# Minibinder design review: an interleukin family protein

The target is an interleukin family protein from Theria.

Target sequence: MKGSRLAFGLLSVMFCLLWAPSTGFKTLHLGSCVITTNLEEIQSGFSKIRDTVQAKDENIDIRILRRTESLQDTKPSARCCLLRHLLRLYLDRVFKNYQTFDHNTLRNISSLANSFLTIKKGLRLCHARMTCRCGEEATEKYSQILSHFEKLDLQEAVVKALGELDILLRWMEETE

Starting binder sequence: MPSSSSESLEFYRQMYESALREYRRVRRSGSSGRSRRIARELEEVIEFLARFINILEENEADD

Folding the sequences together gives this model.
């Protein structure tokens, strides 16, 4: 075992398996900020709770994310700051305040929160390196989102925002 | 019905402590097949709650 021929062999096999890049990881190009996340895992986790959470949303005519005229229209230079604000909204207010006794929902919310915290930390590093600047577009778009969130009672806002994760995750998927 | 972030975190902390108390009670009651199934379910719940609480606390410290 000393001399590591088995370790080199195992590393070679692992390297060959990495030639199959379909691991569910996606590189998010947020202007000058670039991060990699397992987006497929996040999407899978949300899909397991989507119907349950969206069925609880009694205010179907109201949108928190959609009313900002689309995350998709956000210029590359504004994407990092806007995403950082959205992750903070979900971590600080949505995941924490969604009350559940259902083990499946709790398991998947815990996994989503872990993934979101990991991304948030990556964006904070970009912010510290001046590659995640908050300009007028990101600030205005988030202000509108936050205004819509705060117009609802907290529990209604939390349920709606959690159900609207499909909108956020689609935006992340469509970001090159 | 928590309406603030600190009330919600305390809600999950109380749920965690309640799950721990129930787990200890089940373990003391015996080792039947039913008791073992309940204990395994409680272990899973305890793990998810501990992880979730830790993530939320770490998020607060990250700010």

All structures and binding changes described here are computed predictions, not measurements.

## Helix 1 and the end of helix 2

Trial 1 makes the binder edit Ser8Ala in helix 1, where serine rests against target Lys96 and hydrogen bonds to target Asn97. The edit is computed to be favorable, and this variant becomes the parent sequence. Ala8 keeps only the Lys96 contact, while binder Tyr12 gains packing against that lysine and a hydrogen bond to its backbone. A small side chain may let the helix settle more snugly.

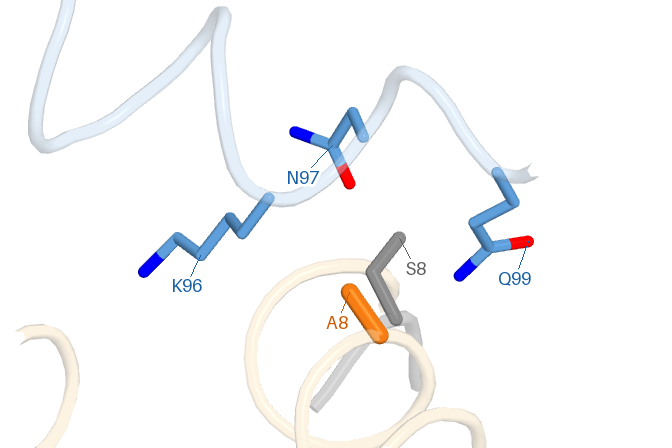
Ser8Ala, with the old side chain in gray, the new one in orange, and target Lys96, Asn97 and Gln99 in blue. Dashes in these pictures mark polar contacts in a single prediction; some don't hold up in repeat predictions, and the text doesn't count them.

Trial 2, Glu58Tyr, replaces a helix 2 glutamate that touches target Leu117 and forms a salt bridge with target Lys121. Predicted binding is about the same, so the parent sequence stands. Tyrosine lies against both residues, perhaps making up in packing for the lost charge pair.

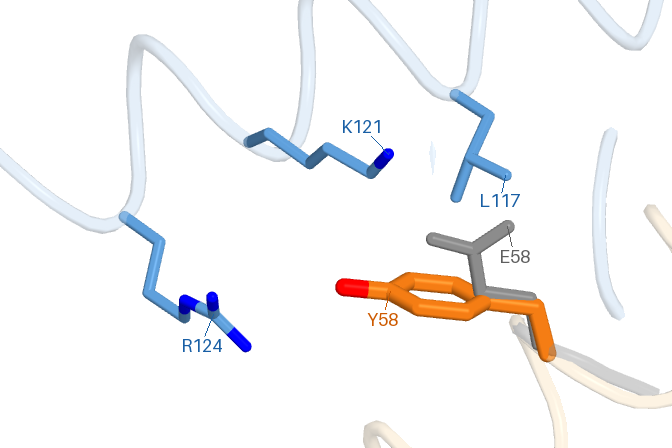
Glu58Tyr beside target Leu117, Lys121 and Arg124.

Trial 3 combines Ser5Glu/Glu7Val/Phe11Glu in helix 1. The serine hydrogen bonds to target Lys96, the glutamate grazes target Gln99, and the phenylalanine covers target Gln99 and Phe101. The variant is expected to be a weaker binder and is dropped. Binder Glu5 meets target Asp92 and Lys96, Val7 has no lasting contact, and binder positions 11 and 15 both lose Phe101. Repulsion from Asp92 and lost nonpolar contact could each contribute.

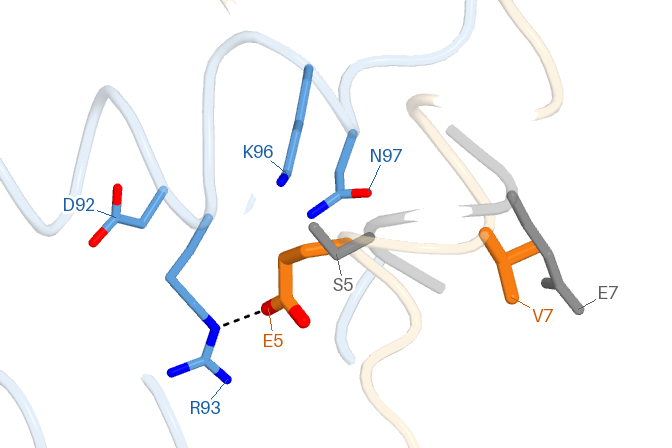
Ser5Glu/Glu7Val with target Asp92, Arg93, Lys96 and Asn97.

Trial 4, Ala8Leu/Phe11Leu/Glu58Phe, changes the residues facing target Lys96, Gln99 and Phe101, and Leu117 and Lys121. The set is computed to be strongly unfavorable and is discarded. The binder cannot be placed reliably, so crowding at its position 8 is only a guess.

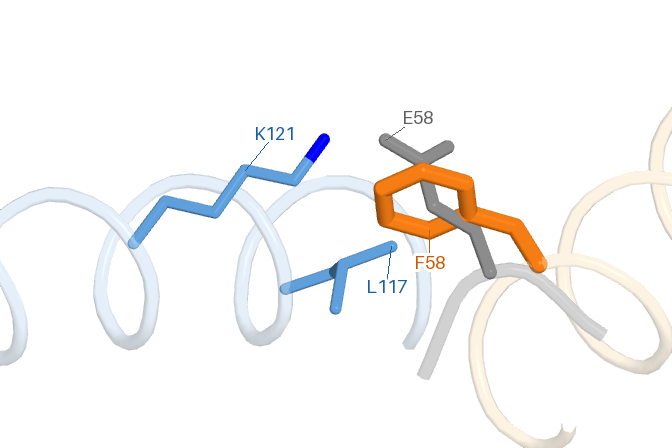
Glu58Phe near target Leu117 and Lys121.

## The middle of helix 2 and its flanks

Trial 5, Phe52Ala, removes a ring lying among target Phe95, Ile109, Ser110 and Ala113. This variant is expected to be a much weaker binder, and phenylalanine stays. No dependable bound arrangement emerges, probably because alanine cannot fill this largely nonpolar patch.

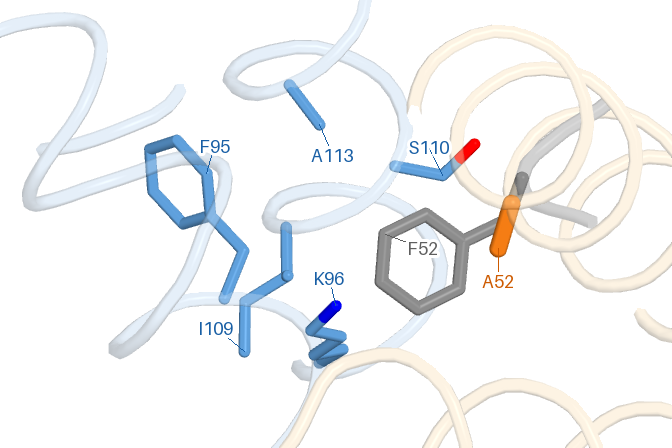
Phe52Ala, overlaid on the earlier design's pose, with target Phe95, Ile109, Ser110 and Ala113.

Trial 6 tests Phe11His/Glu58Ala/Asn59Asp. The phenylalanine contacts target Gln99 and Phe101, and the glutamate target Leu117 and Lys121; the asparagine touches target Leu91 and hydrogen bonds to target Asp92 and Lys120. Computed to be strongly unfavorable, the combination is dropped. Its geometry is uncertain. Aspartate might repel Asp92, but no single edit can be blamed.

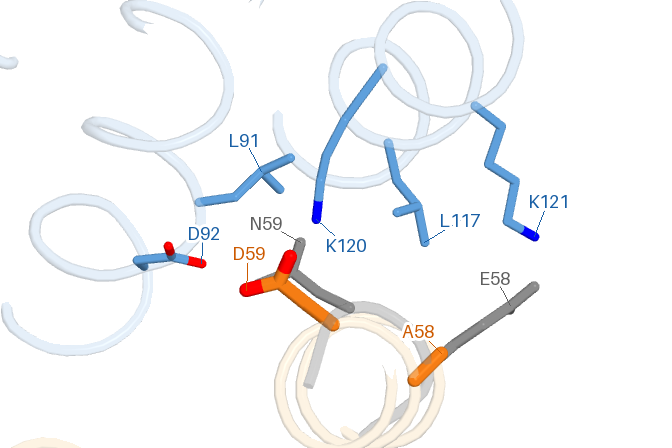
Glu58Ala/Asn59Asp, overlaid on the earlier design's pose, with target Asp92, Leu117, Lys120 and Lys121.

Trial 7, Phe11Tyr, adds a hydroxyl to the ring against target Gln99 and Phe101. The edit is computed to be neutral and is not kept. Tyrosine only brushes target Thr100 and Phe101, and binder Met15 loses Phe101, suggesting that close packing here is dispensable.

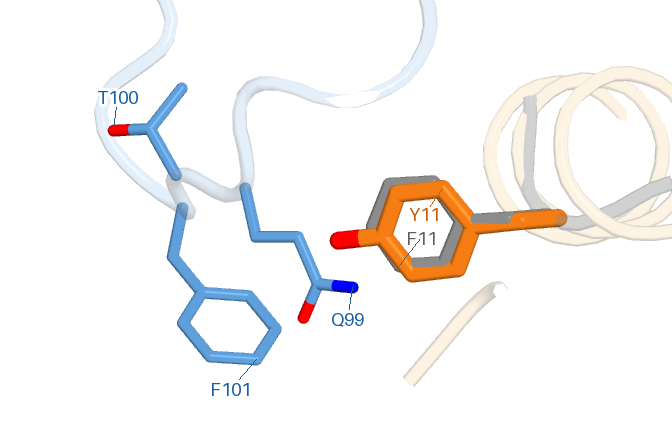
Phe11Tyr with target Gln99, Thr100 and Phe101.

In trial 8, Phe48Ser removes a helix 2 ring spanning target His103, Leu106 and Arg107. Binding is expected to be similar, leaving the parent sequence unchanged. Serine hydrogen bonds to His103 and still touches Leu106. Binder Phe52 gains contact with target Lys96, while binder Tyr12 loses its bond to that residue's backbone. These gains and losses may cancel.

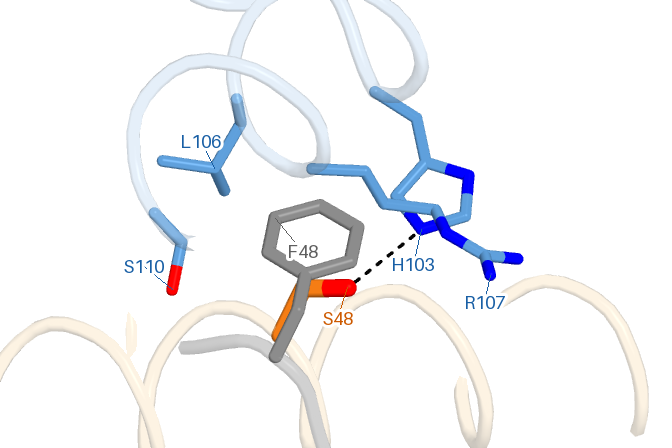
Phe48Ser facing target His103, Leu106, Arg107 and Ser110.

Trial 9 makes Phe48Tyr, again opposite target His103, Leu106 and Arg107. It is computed to make little difference and is not carried forward. Tyrosine keeps those contacts and adds a hydrogen bond to His103, which may merely replace one with water.

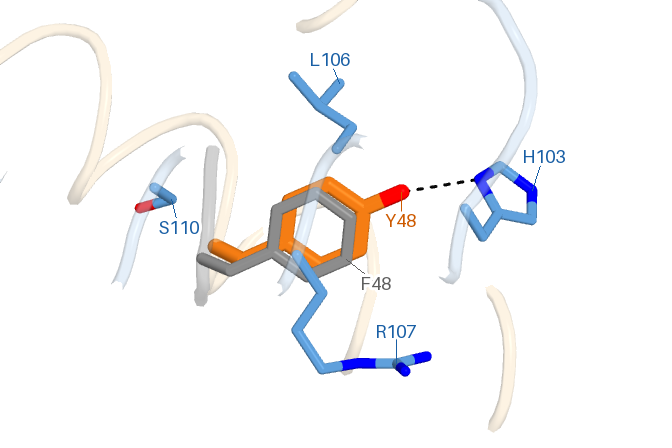
Phe48Tyr facing target His103, Leu106, Arg107 and Ser110.

Trial 10, Ile55Val, shortens a side chain resting on target Ala113, Asn114 and Leu117. The variant is expected to be a stronger binder and becomes the parent sequence. Valine touches the same residues, so the contacts do not explain the gain; it may simply fit with less strain.

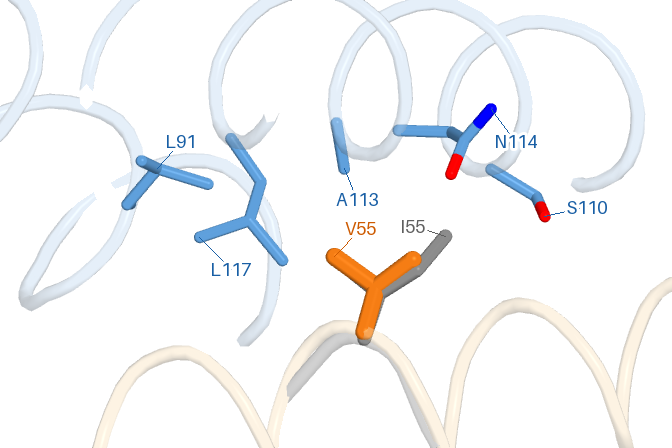
Ile55Val among target Leu91, Ala113, Asn114 and Leu117.

## The polar contacts of helix 2

Trial 11, Asn59His, replaces the amide that touches target Leu91 and hydrogen bonds to target Asp92 and Lys120. Predicted binding is essentially unchanged, and asparagine stays. Histidine preserves both bonds, which may explain the tolerance. It also reaches target Arg88, while binder Asp62 loses packing against target Arg124.

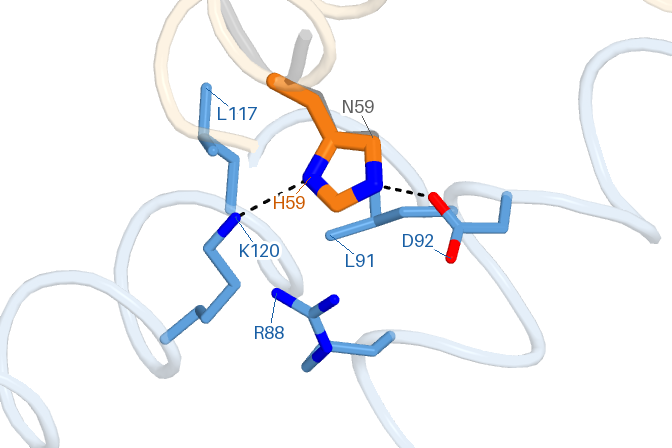
Asn59His with target Arg88, Leu91, Asp92 and Lys120.

Trial 12 makes Glu44Leu/Glu58Ser/Glu60Gln. The first two glutamates pair with target Arg107 and Lys121 respectively, and the third skims target Lys96. The set is computed to be unfavorable and is dropped. Binder Leu44 and Gln60 find no steady partner, and Ser58 only grazes target Leu117. Losing both salt bridges without new packing is a plausible cause.

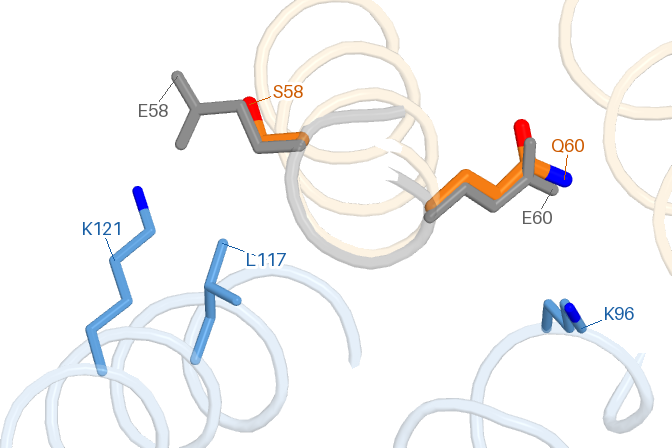
Glu58Ser/Glu60Gln near target Lys96, Leu117 and Lys121.

Trial 13, Asp62Gln, neutralizes a residue that forms salt bridges with target Lys120 and Arg124. The variant is expected to be a comparable binder and is not adopted. Glutamine makes only glancing contacts, while binder Tyr12 picks up target Gln99. Charge pairs at this helix end may be too exposed to add much.

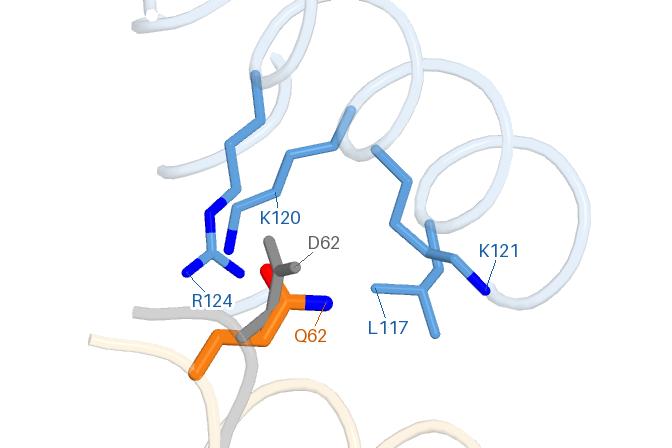
Asp62Gln beside target Leu117, Lys120, Lys121 and Arg124.

## Contacts across both helices

Trial 14, Ala8Asn, enlarges the side chain against target Lys96. The edit is computed to be unfavorable, so alanine stays. Asparagine still touches the lysine, but binder Tyr12 loses the packing and backbone bond gained in trial 1. This supports the inference that a small residue here lets Tyr12 engage.

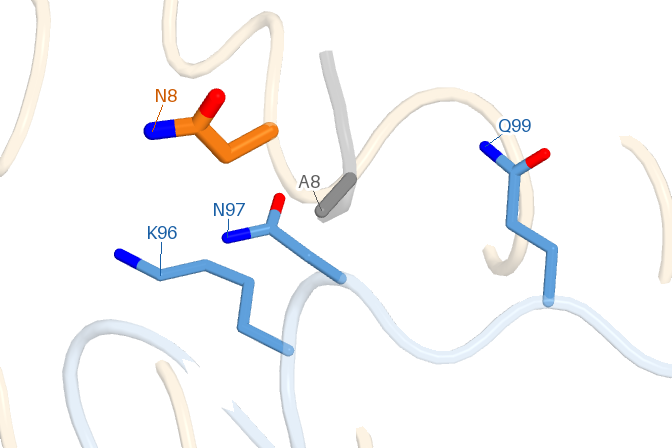
Ala8Asn with target Lys96, Asn97 and Gln99.

Trial 15 combines Met15Val/Glu44Met/Asn59Phe. The original methionine contacts target Phe101 and Leu106, the glutamate pairs with target Arg107, and the asparagine bonds to target Asp92 and Lys120. Expected to be a much weaker binder, the variant is discarded. No trustworthy complex is predicted. The replacements at 44 and 59 cannot make those polar interactions, which may matter, as may the shorter side chain at 15.

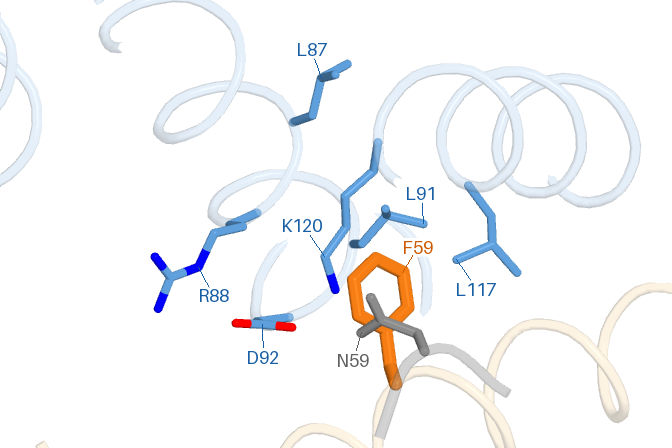
Asn59Phe, overlaid on the earlier design's pose, with target Arg88, Leu91, Asp92 and Lys120.

Trial 16 combines Phe11Tyr/Glu44Asp/Arg51Leu. The phenylalanine contacts target Gln99 and Phe101, the glutamate pairs with target Arg107, and the arginine grazes target Ser110. The set is computed to be favorable and joins the parent sequence. Binder Asp44 keeps the salt bridge, Leu51 lies against target Asn114, and binder Phe52 gains target Lys96. Binder Tyr11 has no lasting contact, Tyr12 loses its bond to the target Tyr98 backbone, and binder Met15 loses Phe101. Since Phe11Tyr alone was neutral, the helix 2 edits may be responsible, though neither is isolated.

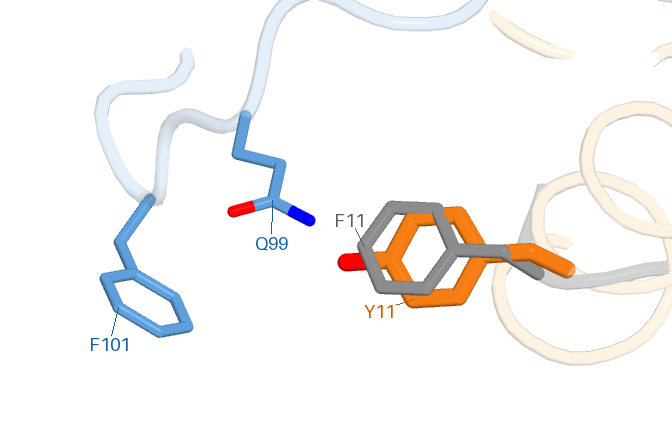
Phe11Tyr near target Gln99 and Phe101.

## The whole interface

The best design carries Ser8Ala/Phe11Tyr/Glu44Asp/Arg51Leu/Ile55Val. It is expected to be a much stronger binder than the starting design, and its interface is predicted with confidence.

Final binder sequence: MPSSSSEALEYYRQMYESALREYRRVRRSGSSGRSRRIARELEDVIEFLALFINVLEENEADD

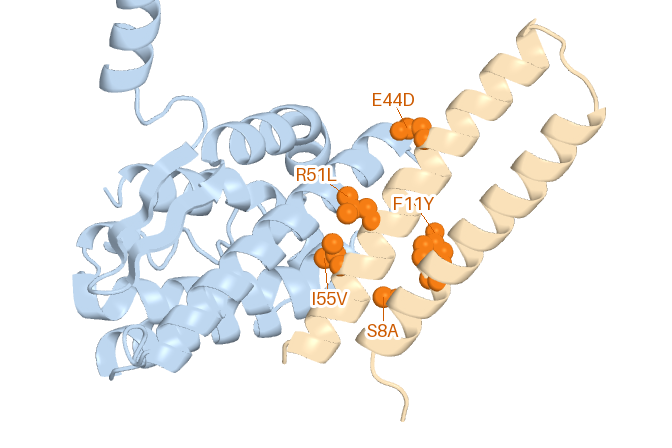
The final complex, with the target in pale blue, the binder in pale orange, and side chains that differ from the start as orange spheres.

The predictions favor a binder anchored by a large nonpolar residue, Phe52, against target Phe95, Ile109 and Ala113, with valine preferred to isoleucine at binder position 55. They also favor a small residue at binder position 8, where alanine appears to help Tyr12 engage target Lys96.

Around this core, the favored binder has an acid at 44 for target Arg107, leucine at 51 beside target Asn114, and a hydrogen-bonding side chain at 59 for target Asp92 and Lys120, although that evidence comes mostly from combined edits. Binder positions 11, 48, 58 and 62 tolerate the single edits tried. The predictions argue against cutting back Phe52 or enlarging Ala8 and, less certainly, against placing acids at binder positions 5 or 59 near target Asp92 or removing polar contacts at several positions together.